Substitutions in a minibinder against 4-hydroxy-tetrahydrodipicolinate synthase

The target is bacterial 4-hydroxy-tetrahydrodipicolinate synthase.

Target sequence: MNDRLAGIYAASITPVDEDGRVDVPRLLGHLRWLLQRGCHGVAVFGTTGEATSFPVAERRRALEAVVEAGIDPQRLMVGVGCTNRDDTLELARHARGLGVADLLILPPFFYKNVPDEGLYRAFAEVLDGLDDGARLVLYHIPQVSGVPVTFPVIERLRRRDPVRVAGIKDSSGDLGHTLRLIDSFPGLAVFSGSDRHLLDNLRRGGAGVITAGNNLVADWSRRVWDAHRAGRAAEAESWMTKVATVRAILESRPVVSALKAVLAAGRGDPALERVRPPLVELPASAREELLAELDAAGFSYEPADFTAVAD

Starting binder sequence: DDEIERAIKRLEDRLRDNRRSGGSSSYLESEIEWYIDKLREIREELKNGEATEEDVQKLANALKSF

Predicted complex (target, then binder):
């Protein structure tokens, strides 16, 4: 049982500088802030992190800089899934060399409709290339990847290596699927990728969440977590409602651009809005509407909410 | 035992219905098939005394979300 592989994780955005590279100073500030707001960990270079917009060398440079600047690698989960094995292993081994245990891994995603045997072999080759300290978190997001991580594949991987096949992030948006994963694979850390499923996940014995919404409301999600563990069900449900409301507002928009627009406005830092193509920044009118909707729903930032993390 | 047979029947019907509506949820079909296989396995294990009532209840609980 991976009781240490659990918690409130943000699927962190990745700030981009004027040259299209990772903006390491802004990324560091954001990661420190997320941890301070209550995240147990932060996931970098996932879908929300625009991982596919950056070459392998940039992802390595940024991760190395983050760890060298003092972010505890045991509080990082790093996206390493690429379309080919060699790039995946290069990223994974690099993260391992920096002390990161938790590796978020998409299936190879260019070819669709591949057989379960093919997916099993792809993941097995990655496992075979990694040391005993690695913990793979499989990443099921079929509406984006076009390649589901199916129960037969999960079962075969767990039988091959029940220690290193440590978890799964279920971003399908299908609560039933999440609950069946929890019930059917004892010892597998099951994270929901949907903020709205946090309390249901915890109540069934899941691992928690890795979500885009935690870029904004990690403190509220942490209150759900803490209240649940303390047996304060009504409090947990009250905070869950607030989290779910913010998630619903975000998901009616391009989520990465929306998150960056909110953070940029809250921090008074327009540079935080920058994304890489094919993503585009929110137009000014869409940004204004988003901020107004969040405010009407009871979510707005004060400057004190962004107290600078000097550490 | 009769509960297991009813569950298999229900899942087989669900699989058939999904295929008739275009079969667009390929991971759901794979998941249903996986559960049908698990139900068949536990039925055999019960006959052989290798499974407990708790084992059956865990599977039944997972199927409630269908």
């Amino acid at each position: 049982m991976n009781d240490r592989l659990a918690g409130i994780y943000a699927a962190s955005i990745t700030p981009v500088d004027e040259d299209g590279r990772v903006d390491v100073p802004r990324l560091l500030g954001h990661l420190r802030w997320l941890l301070q707001r209550g995240c147990h960990g932060v996931a970098v270079f996932g879908t929300t992190g625009e991982a596919t917009s950056f070459p392998v060398a940039e992802r390595r440079r940024a991760l190395e800089a983050v760890v060298e600047a003092g972010i505890d690698p045991q509080r990082l989960m790093v996206g390493v899934g690429c379309t080919n094995r060699d790039d995946t292993l290069e990223l994974a081994r690099h993260a391992r060399g920096l002390g990161v245990a938790d590796l978020l891994i998409l299936p190879p995603f260019f070819y669709k409709n591949v057989p379960d045997e093919g997916l099993y072999r792809a993941f097995a080759e990655v496992l075979d290339g990694l040391d005993d300290g690695a913990r793979l978190v499989l990443y099921h997001i079929p509406q984006v990847s076009g390649v589901p991580v199916t129960f037969p594949v999960i079962e075969r991987l767990r039988r091959r290596d029940p220690v290193r096949v440590a978890g799964i992030k279920d971003s399908s948006g299908d609560l039933g699927h999440t609950l069946r994963l929890i019930d059917s694979f004892p010892g597998l850390a099951v994270f929901s990728g949907s903020d709205r499923h946090l309390l249901d996940n915890l109540r069934r014995g899941g691992a928690g969440v890795i979500t885009a919404g935690n870029n904004l409301v990690a403190d509220w999600s942490r209150r759900v977590w803490d209240a649940h563990r303390a047996g304060r069900a009504a409090e947990a449900e009250s905070w869950m409602t607030k989290v779910a409301t913010v998630r619903a507002i975000l998901e009616s928009r391009p989520v990465v651009s929306a998150l960056k627009a909110v953070l940029a406005a809250g921090r008074g830092d327009p540079a935080l809005e920058r994304v890489r193509p094919p993503l585009v920044e929110l137009p000014a009118s869409a940004r204004e509407e988003l901020l107004a909707e969040l405010d009407a729903a009871g979510f707005s930032y004060e400057p004190a909410d962004f107290t600078a993390v000097a550490d | 035992d009769d509960e297991i047979e009813r569950a298999i029947k229900r899942l087989e019907d669900r699989l058939r219905d999904n295929r008739r509506s275009g079969g667009s949820s390929s991971y759901l079909e794979s998941e249903i098939e996986w559960y049908i296989d698990k139900l068949r396995e536990i039925r055999e294990e019960l006959k052989n005394g290798e499974a407990t009532e708790e084992d059956v209840q865990k599977l039944a609980n997972a199927l409630k979300s269908f």

All structures and binding outcomes described here are predictions, with no laboratory measurement behind them.

Candidate 1. The starting design, which serves as the first incumbent, receives Y27→R. Y27 lies in the binder's second helix and rests against target residues H140, P142, P148 and H177. The candidate is predicted to bind far more weakly and is discarded. It yields no reliable bound structure, but a flexible, charged arginine is probably a poor replacement for a flat ring among histidines and prolines.

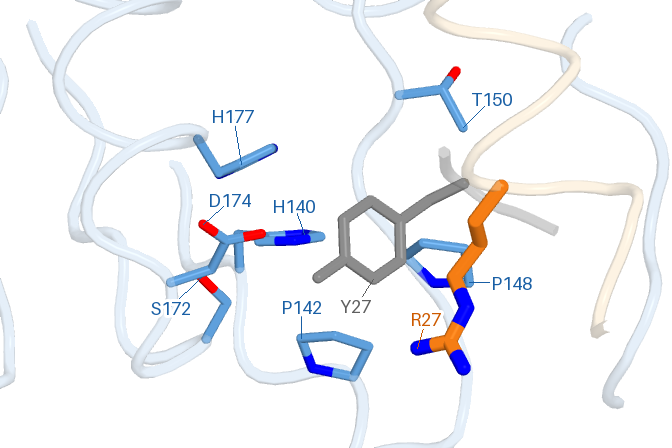
Y27→R, with the old side chain in gray, the new one in orange and target residues, including H140, P142, P148 and H177, in blue. In every panel, a dashed line is a polar contact in that particular model; the text counts only contacts that most of the models share.

Candidate 2. E31→K/S65→E alters two neighbors of target R180. In the second helix, E31 forms a salt bridge with that arginine and touches target F151; in the third, S65 hydrogen-bonds to the arginine and touches target G176. The pair is expected to reduce affinity greatly. No dependable placement of the binder emerges. Lysine may repel R180 and glutamate may crowd the serine's site, but their effects cannot be separated.

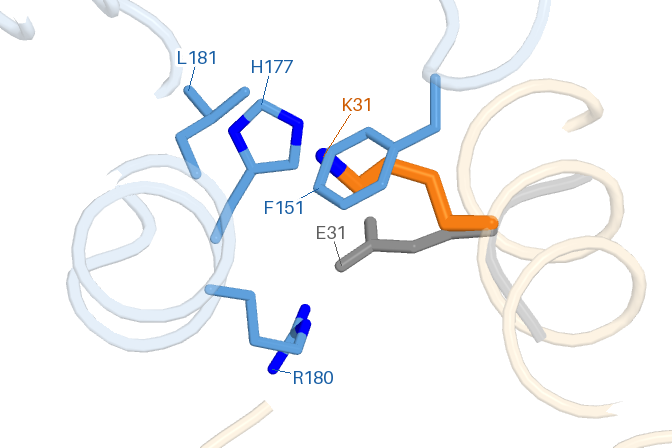
E31→K, overlaid on the earlier design's pose, with target F151, H177, R180 and L181.

Candidate 3. Y27→H/A62→H replaces the tyrosine in the histidine and proline patch, along with a third-helix alanine that touches target D183. Weaker binding is predicted. H62 stays against D183 and hydrogen-bonds to its backbone, and binder S65 settles against target R180. However, H27 reaches only P148, and binder S30 loses target T150. The smaller ring at 27 is a plausible cause, though it is not tested alone.

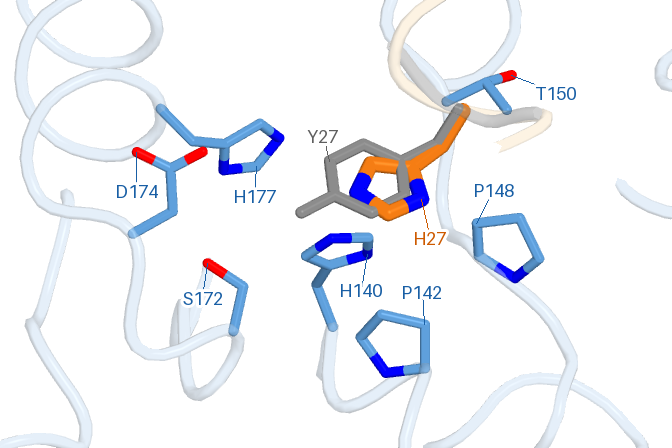
Y27→H, with target H140, P142, P148 and H177.

Candidate 4. E31→I puts a branched hydrocarbon in place of the glutamate that meets target F151 and R180. This is expected to reduce affinity. Isoleucine keeps F151 but loses R180. Elsewhere, binder Y27 trades target P142 for T150 and hydrogen-bonds to H177, binder K58 reaches target P186, and binder S30 leaves T150. These adjustments apparently cannot make up for the missing salt bridge.

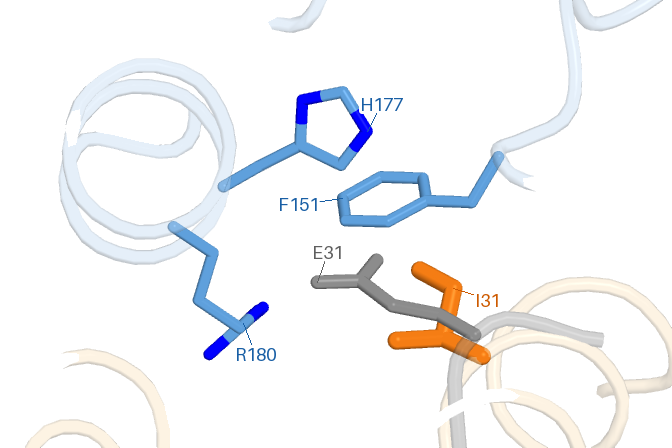
E31→I, with target F151, H177 and R180.

Candidate 5. E31→R reverses the charge of the same glutamate, the salt-bridge partner of target R180. The candidate is predicted to bind much more weakly, and its position on the target is uncertain. Repulsion between the arginines is the likely reason. The variants at 31 suggest that removing the negative charge is costly and reversing it costlier still.

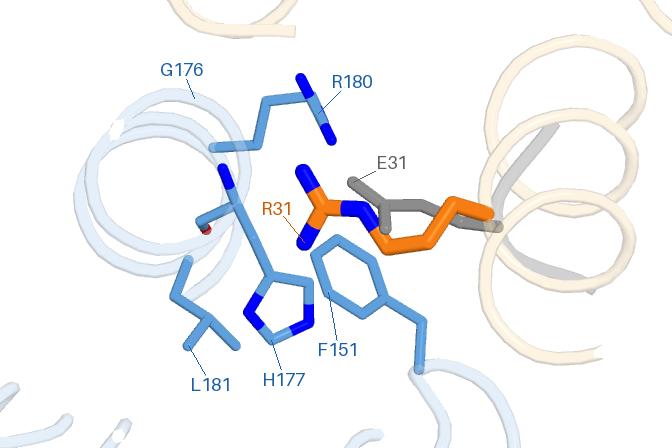
E31→R, overlaid on the earlier design's pose, with target F151, H177 and R180.

Candidate 6. Y27→L/N61→H changes the tyrosine lying across target H140, P142, P148 and H177, and a third-helix asparagine that only grazes target D183. A large loss of affinity is expected. L27 retains just P148, binder S30 again loses target T150, and H61 merely brushes target D183 and R204. Although H61 may contribute, the pattern suggests that hydrophobicity cannot replace the tyrosine's breadth and reach.

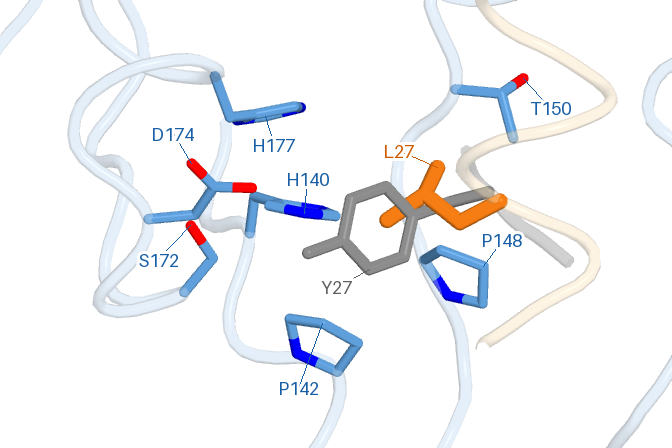
Y27→L, with target H140, P142, P148 and H177.

Candidate 7. A62→T enlarges the third-helix residue whose methyl group touches target D183. The candidate is predicted to bind more tightly and becomes the incumbent. Threonine keeps that contact, adds a hydrogen bond to D183 and also leans on target R180. Its combination of a hydroxyl and a methyl group probably suits a site that offers both a hydrogen-bond acceptor and the hydrocarbon stem of an arginine.

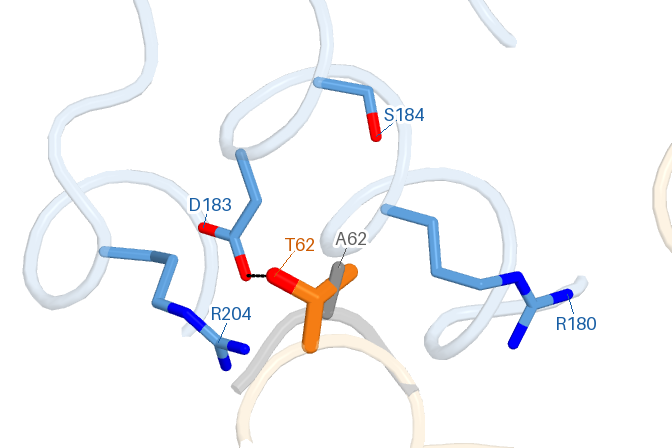
A62→T, with target R180, D183, S184 and R204.

Candidate 8. E3→R reverses a charge in the binder's first helix, where E3 has no lasting contact with the target. Predicted affinity is essentially unchanged, and the incumbent stays. R3 also makes no lasting contact, so its charge presumably lies too far from the interface to matter.

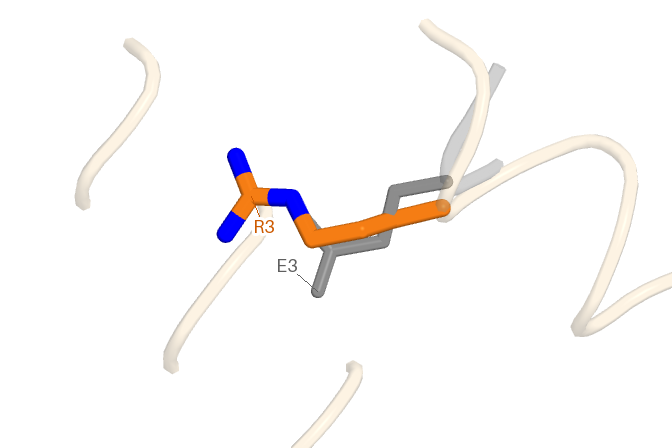
E3→R, with no target residue near enough to draw.

Candidate 9. W34→F shrinks a second-helix tryptophan that covers target F151, P152, E155, S184 and F185 and hydrogen-bonds to E155. The substitution is expected to reduce affinity sharply. Phenylalanine still meets F151, P152 and E155, but it falls short of S184 and F185 and has no hydrogen-bond donor in its ring. The indole's area, its NH group, or both appear to be needed.

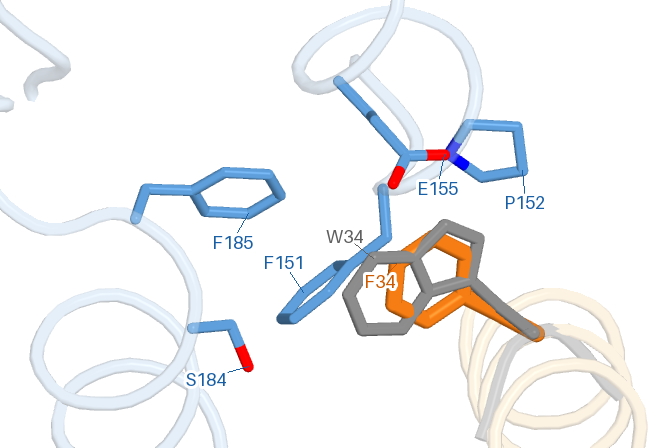
W34→F, with target F151, P152, E155, S184 and F185.

Candidate 10. E5→D shortens a first-helix side chain that does not steadily engage the target. The candidate is predicted to bind about as well as the incumbent and is not adopted. D5 likewise stays off the interface, and keeping the charge probably makes the exchange easy to tolerate.

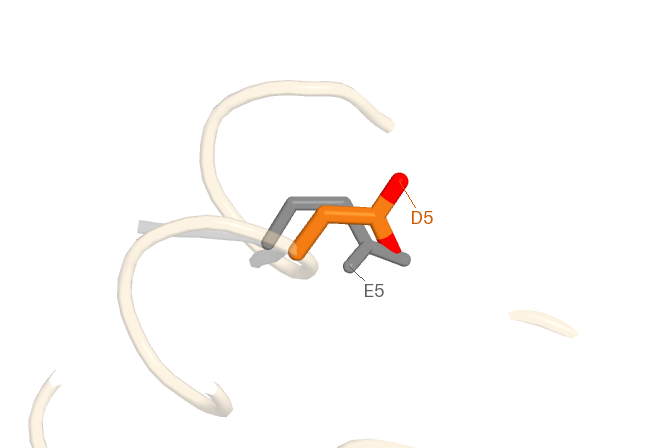
E5→D, with no target residue close enough to show.

Candidate 11. N18→E/Y35→F pairs changes in the first and second helices. N18 has no persistent target contact, whereas Y35 lies against target F151 and R180 and hydrogen-bonds to S184. The combination is expected to enhance affinity, and both substitutions join T62 in the new incumbent. F35 keeps F151 and R180 while giving up the hydrogen bond, E18 remains off the interface, and binder S65 gains contact with target G176. The contacts do not clearly explain the gain. The hydroxyl may not have repaid the cost of shedding its water, or E18 may stabilize the fold; neither substitution can be credited alone.

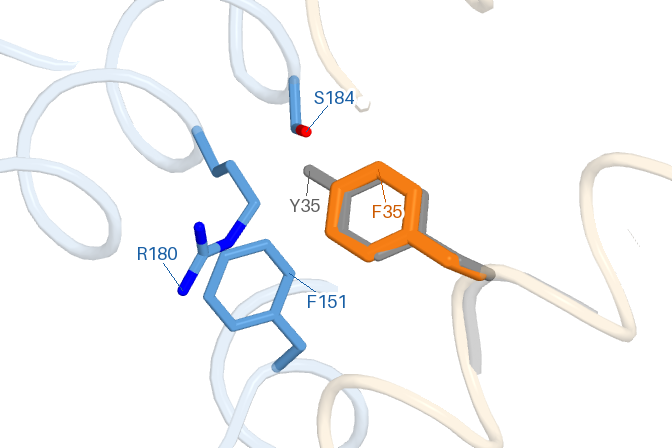
Y35→F, with target F151, R180 and S184.

Candidate 12. W34→Y/F35→W moves the indole one position along the second helix. In the incumbent, W34 spans target F151, P152, E155, S184 and F185, and F35 meets F151 and R180. This candidate is predicted to bind more weakly. W35 preserves the phenylalanine's contacts, but Y34 holds only F151 and P152. Binder Y27 also loses target H140 and H177, and binder E31 lies less snugly against R180. Reduced coverage at 34 would agree with candidate 9, although the bulk of W35 may also displace the helix.

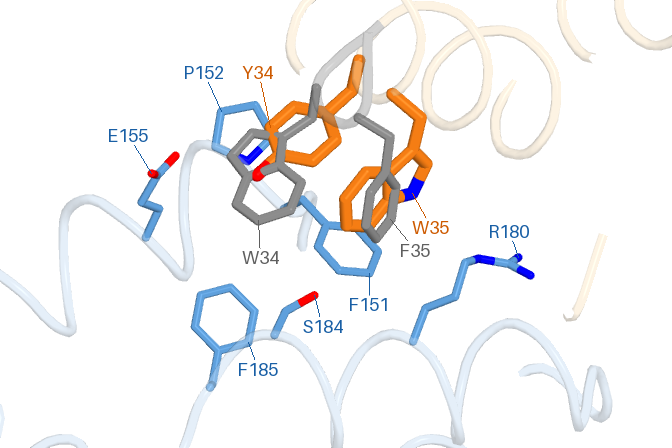
W34→Y/F35→W, with target F151, P152, E155, R180, S184 and F185.

Candidate 13. F35→V exchanges the ring beside target F151 and R180 for a short, branched side chain. Predicted affinity falls steeply. V35 makes no sustained target contact, and the third helix appears to shift. Binder T62 leaves target D183 to hydrogen-bond with S184, and binder S65 loses target G176, while binder K58 and N61 pick up target P186 and D183, respectively. Valine is probably too short to fill the space the ring occupied.

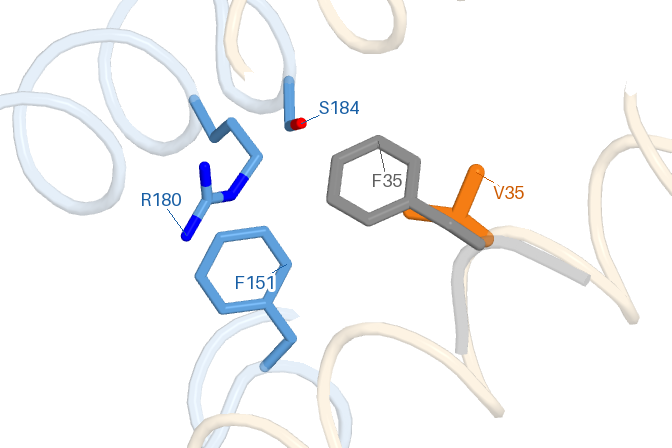
F35→V, with target F151, R180 and S184.

Candidate 14. G22→A adds a methyl group in the loop between the binder's first and second helices, where G22 has no regular target contact. No appreciable change in affinity is expected, so the incumbent stands. A22 gains no contact, and the loop seems to tolerate the added restriction on its backbone.

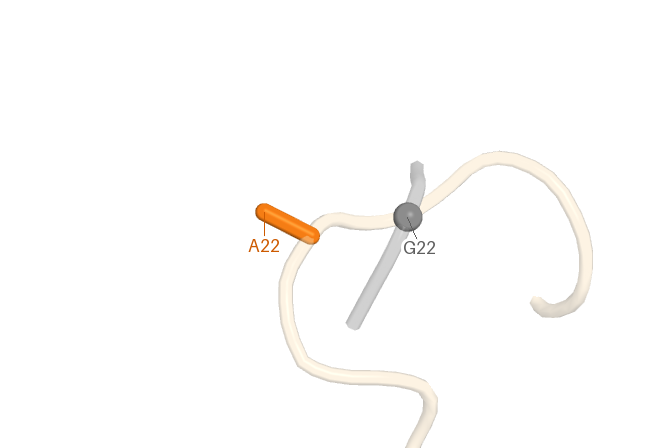
G22→A, with no target residue within drawing range.

Candidate 15. F66→Q replaces the binder's last residue, whose ring rests on target R180. The substitution is expected to reduce affinity. Glutamine only skims the arginine, and neighboring binder S65 loses its contact with target G176 and a hydrogen bond to R180. The ring probably offers the arginine a favorable flat surface and helps hold the end of the chain in place.

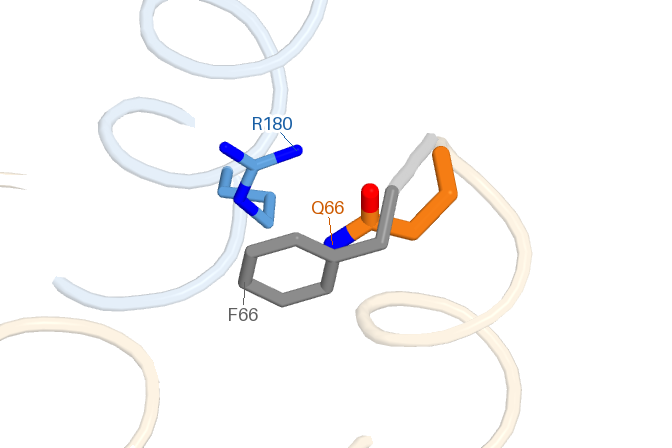
F66→Q, with target R180.

Candidate 16. Y27→A/F66→Y removes one ring and adds a hydroxyl to another. In the incumbent, Y27 contacts target H140, P142, P148 and H177 and also hydrogen-bonds to D174, while F66 lies against target R180. Much weaker binding is predicted. Y66 maintains the arginine contact, but A27 touches only P148, and binder E31 sits less closely against R180. Loss of Y27 is the likelier cause, in keeping with its other replacements, though an effect of Y66 cannot be excluded.

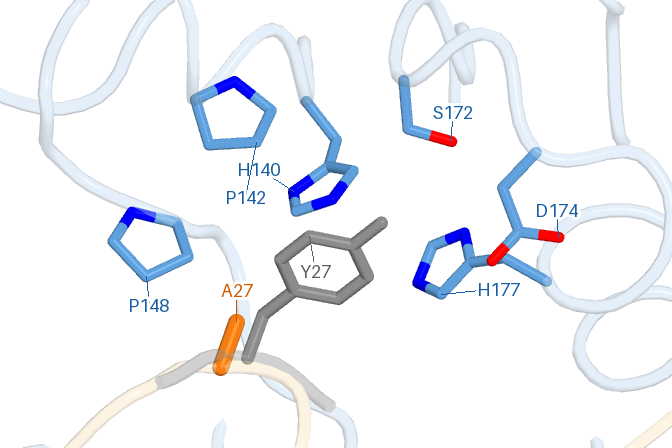
Y27→A, with target H140, P142, P148, D174 and H177.

Candidate 17. W34→H/F35→Y changes the tryptophan that spans target F151, P152, E155, S184 and F185, and restores the original tyrosine beside F151 and R180. The candidate is predicted to bind far more weakly and is set aside. Its bound arrangement cannot be modelled with confidence. Since Y35 is accommodated in the starting design, suspicion falls mainly on H34, which can donate a hydrogen bond but offers much less surface than an indole.

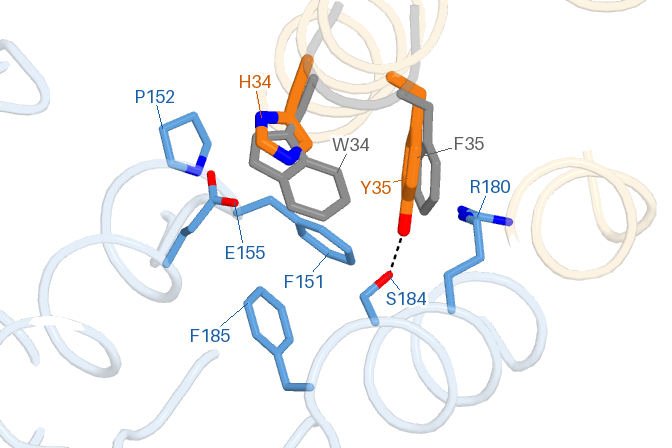
W34→H/F35→Y, with target F151, P152, E155, R180, S184 and F185.

The best design overall is candidate 11, which carries N18→E/Y35→F/A62→T relative to the start. It is predicted to bind far more tightly than the starting design, and its interface is modelled with confidence.

Final binder sequence: DDEIERAIKRLEDRLRDERRSGGSSSYLESEIEWFIDKLREIREELKNGEATEEDVQKLANTLKSF

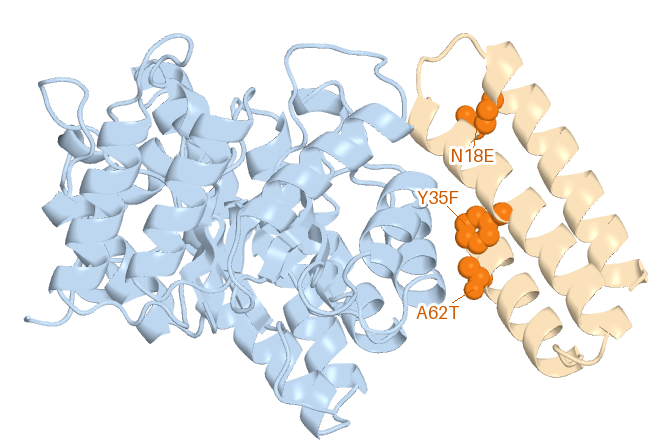
The final complex, with the target in pale blue, the binder in pale orange and the side chains that differ from the start as orange spheres.

The predictions favor a binder whose second helix presents broad aromatic side chains to this target. Tyrosine at 27 covers the target's histidine and proline patch and hydrogen-bonds to D174. Tryptophan at 34 spans the surface around target F151, P152 and F185 and donates a hydrogen bond to E155. Position 35 calls for a ring against target F151 and R180, with phenylalanine favored in the company of E18. Binder S30 on target T150 and the salt bridge from binder K38 to target E155 complete this face, though neither is varied.

Around target R180, the predictions favor a negative charge at binder position 31, a ring at 66 and a threonine at 62 that also hydrogen-bonds to target D183. Binder S65 adds hydrogen bonds to the arginine but is never changed alone. The changes to avoid are a positive or purely hydrophobic residue at 31, smaller or nonaromatic residues at 27 and 34, and loss of the ring at 35 or 66. Away from the interface, the substitutions at 3, 5 and 22 make little difference to predicted affinity.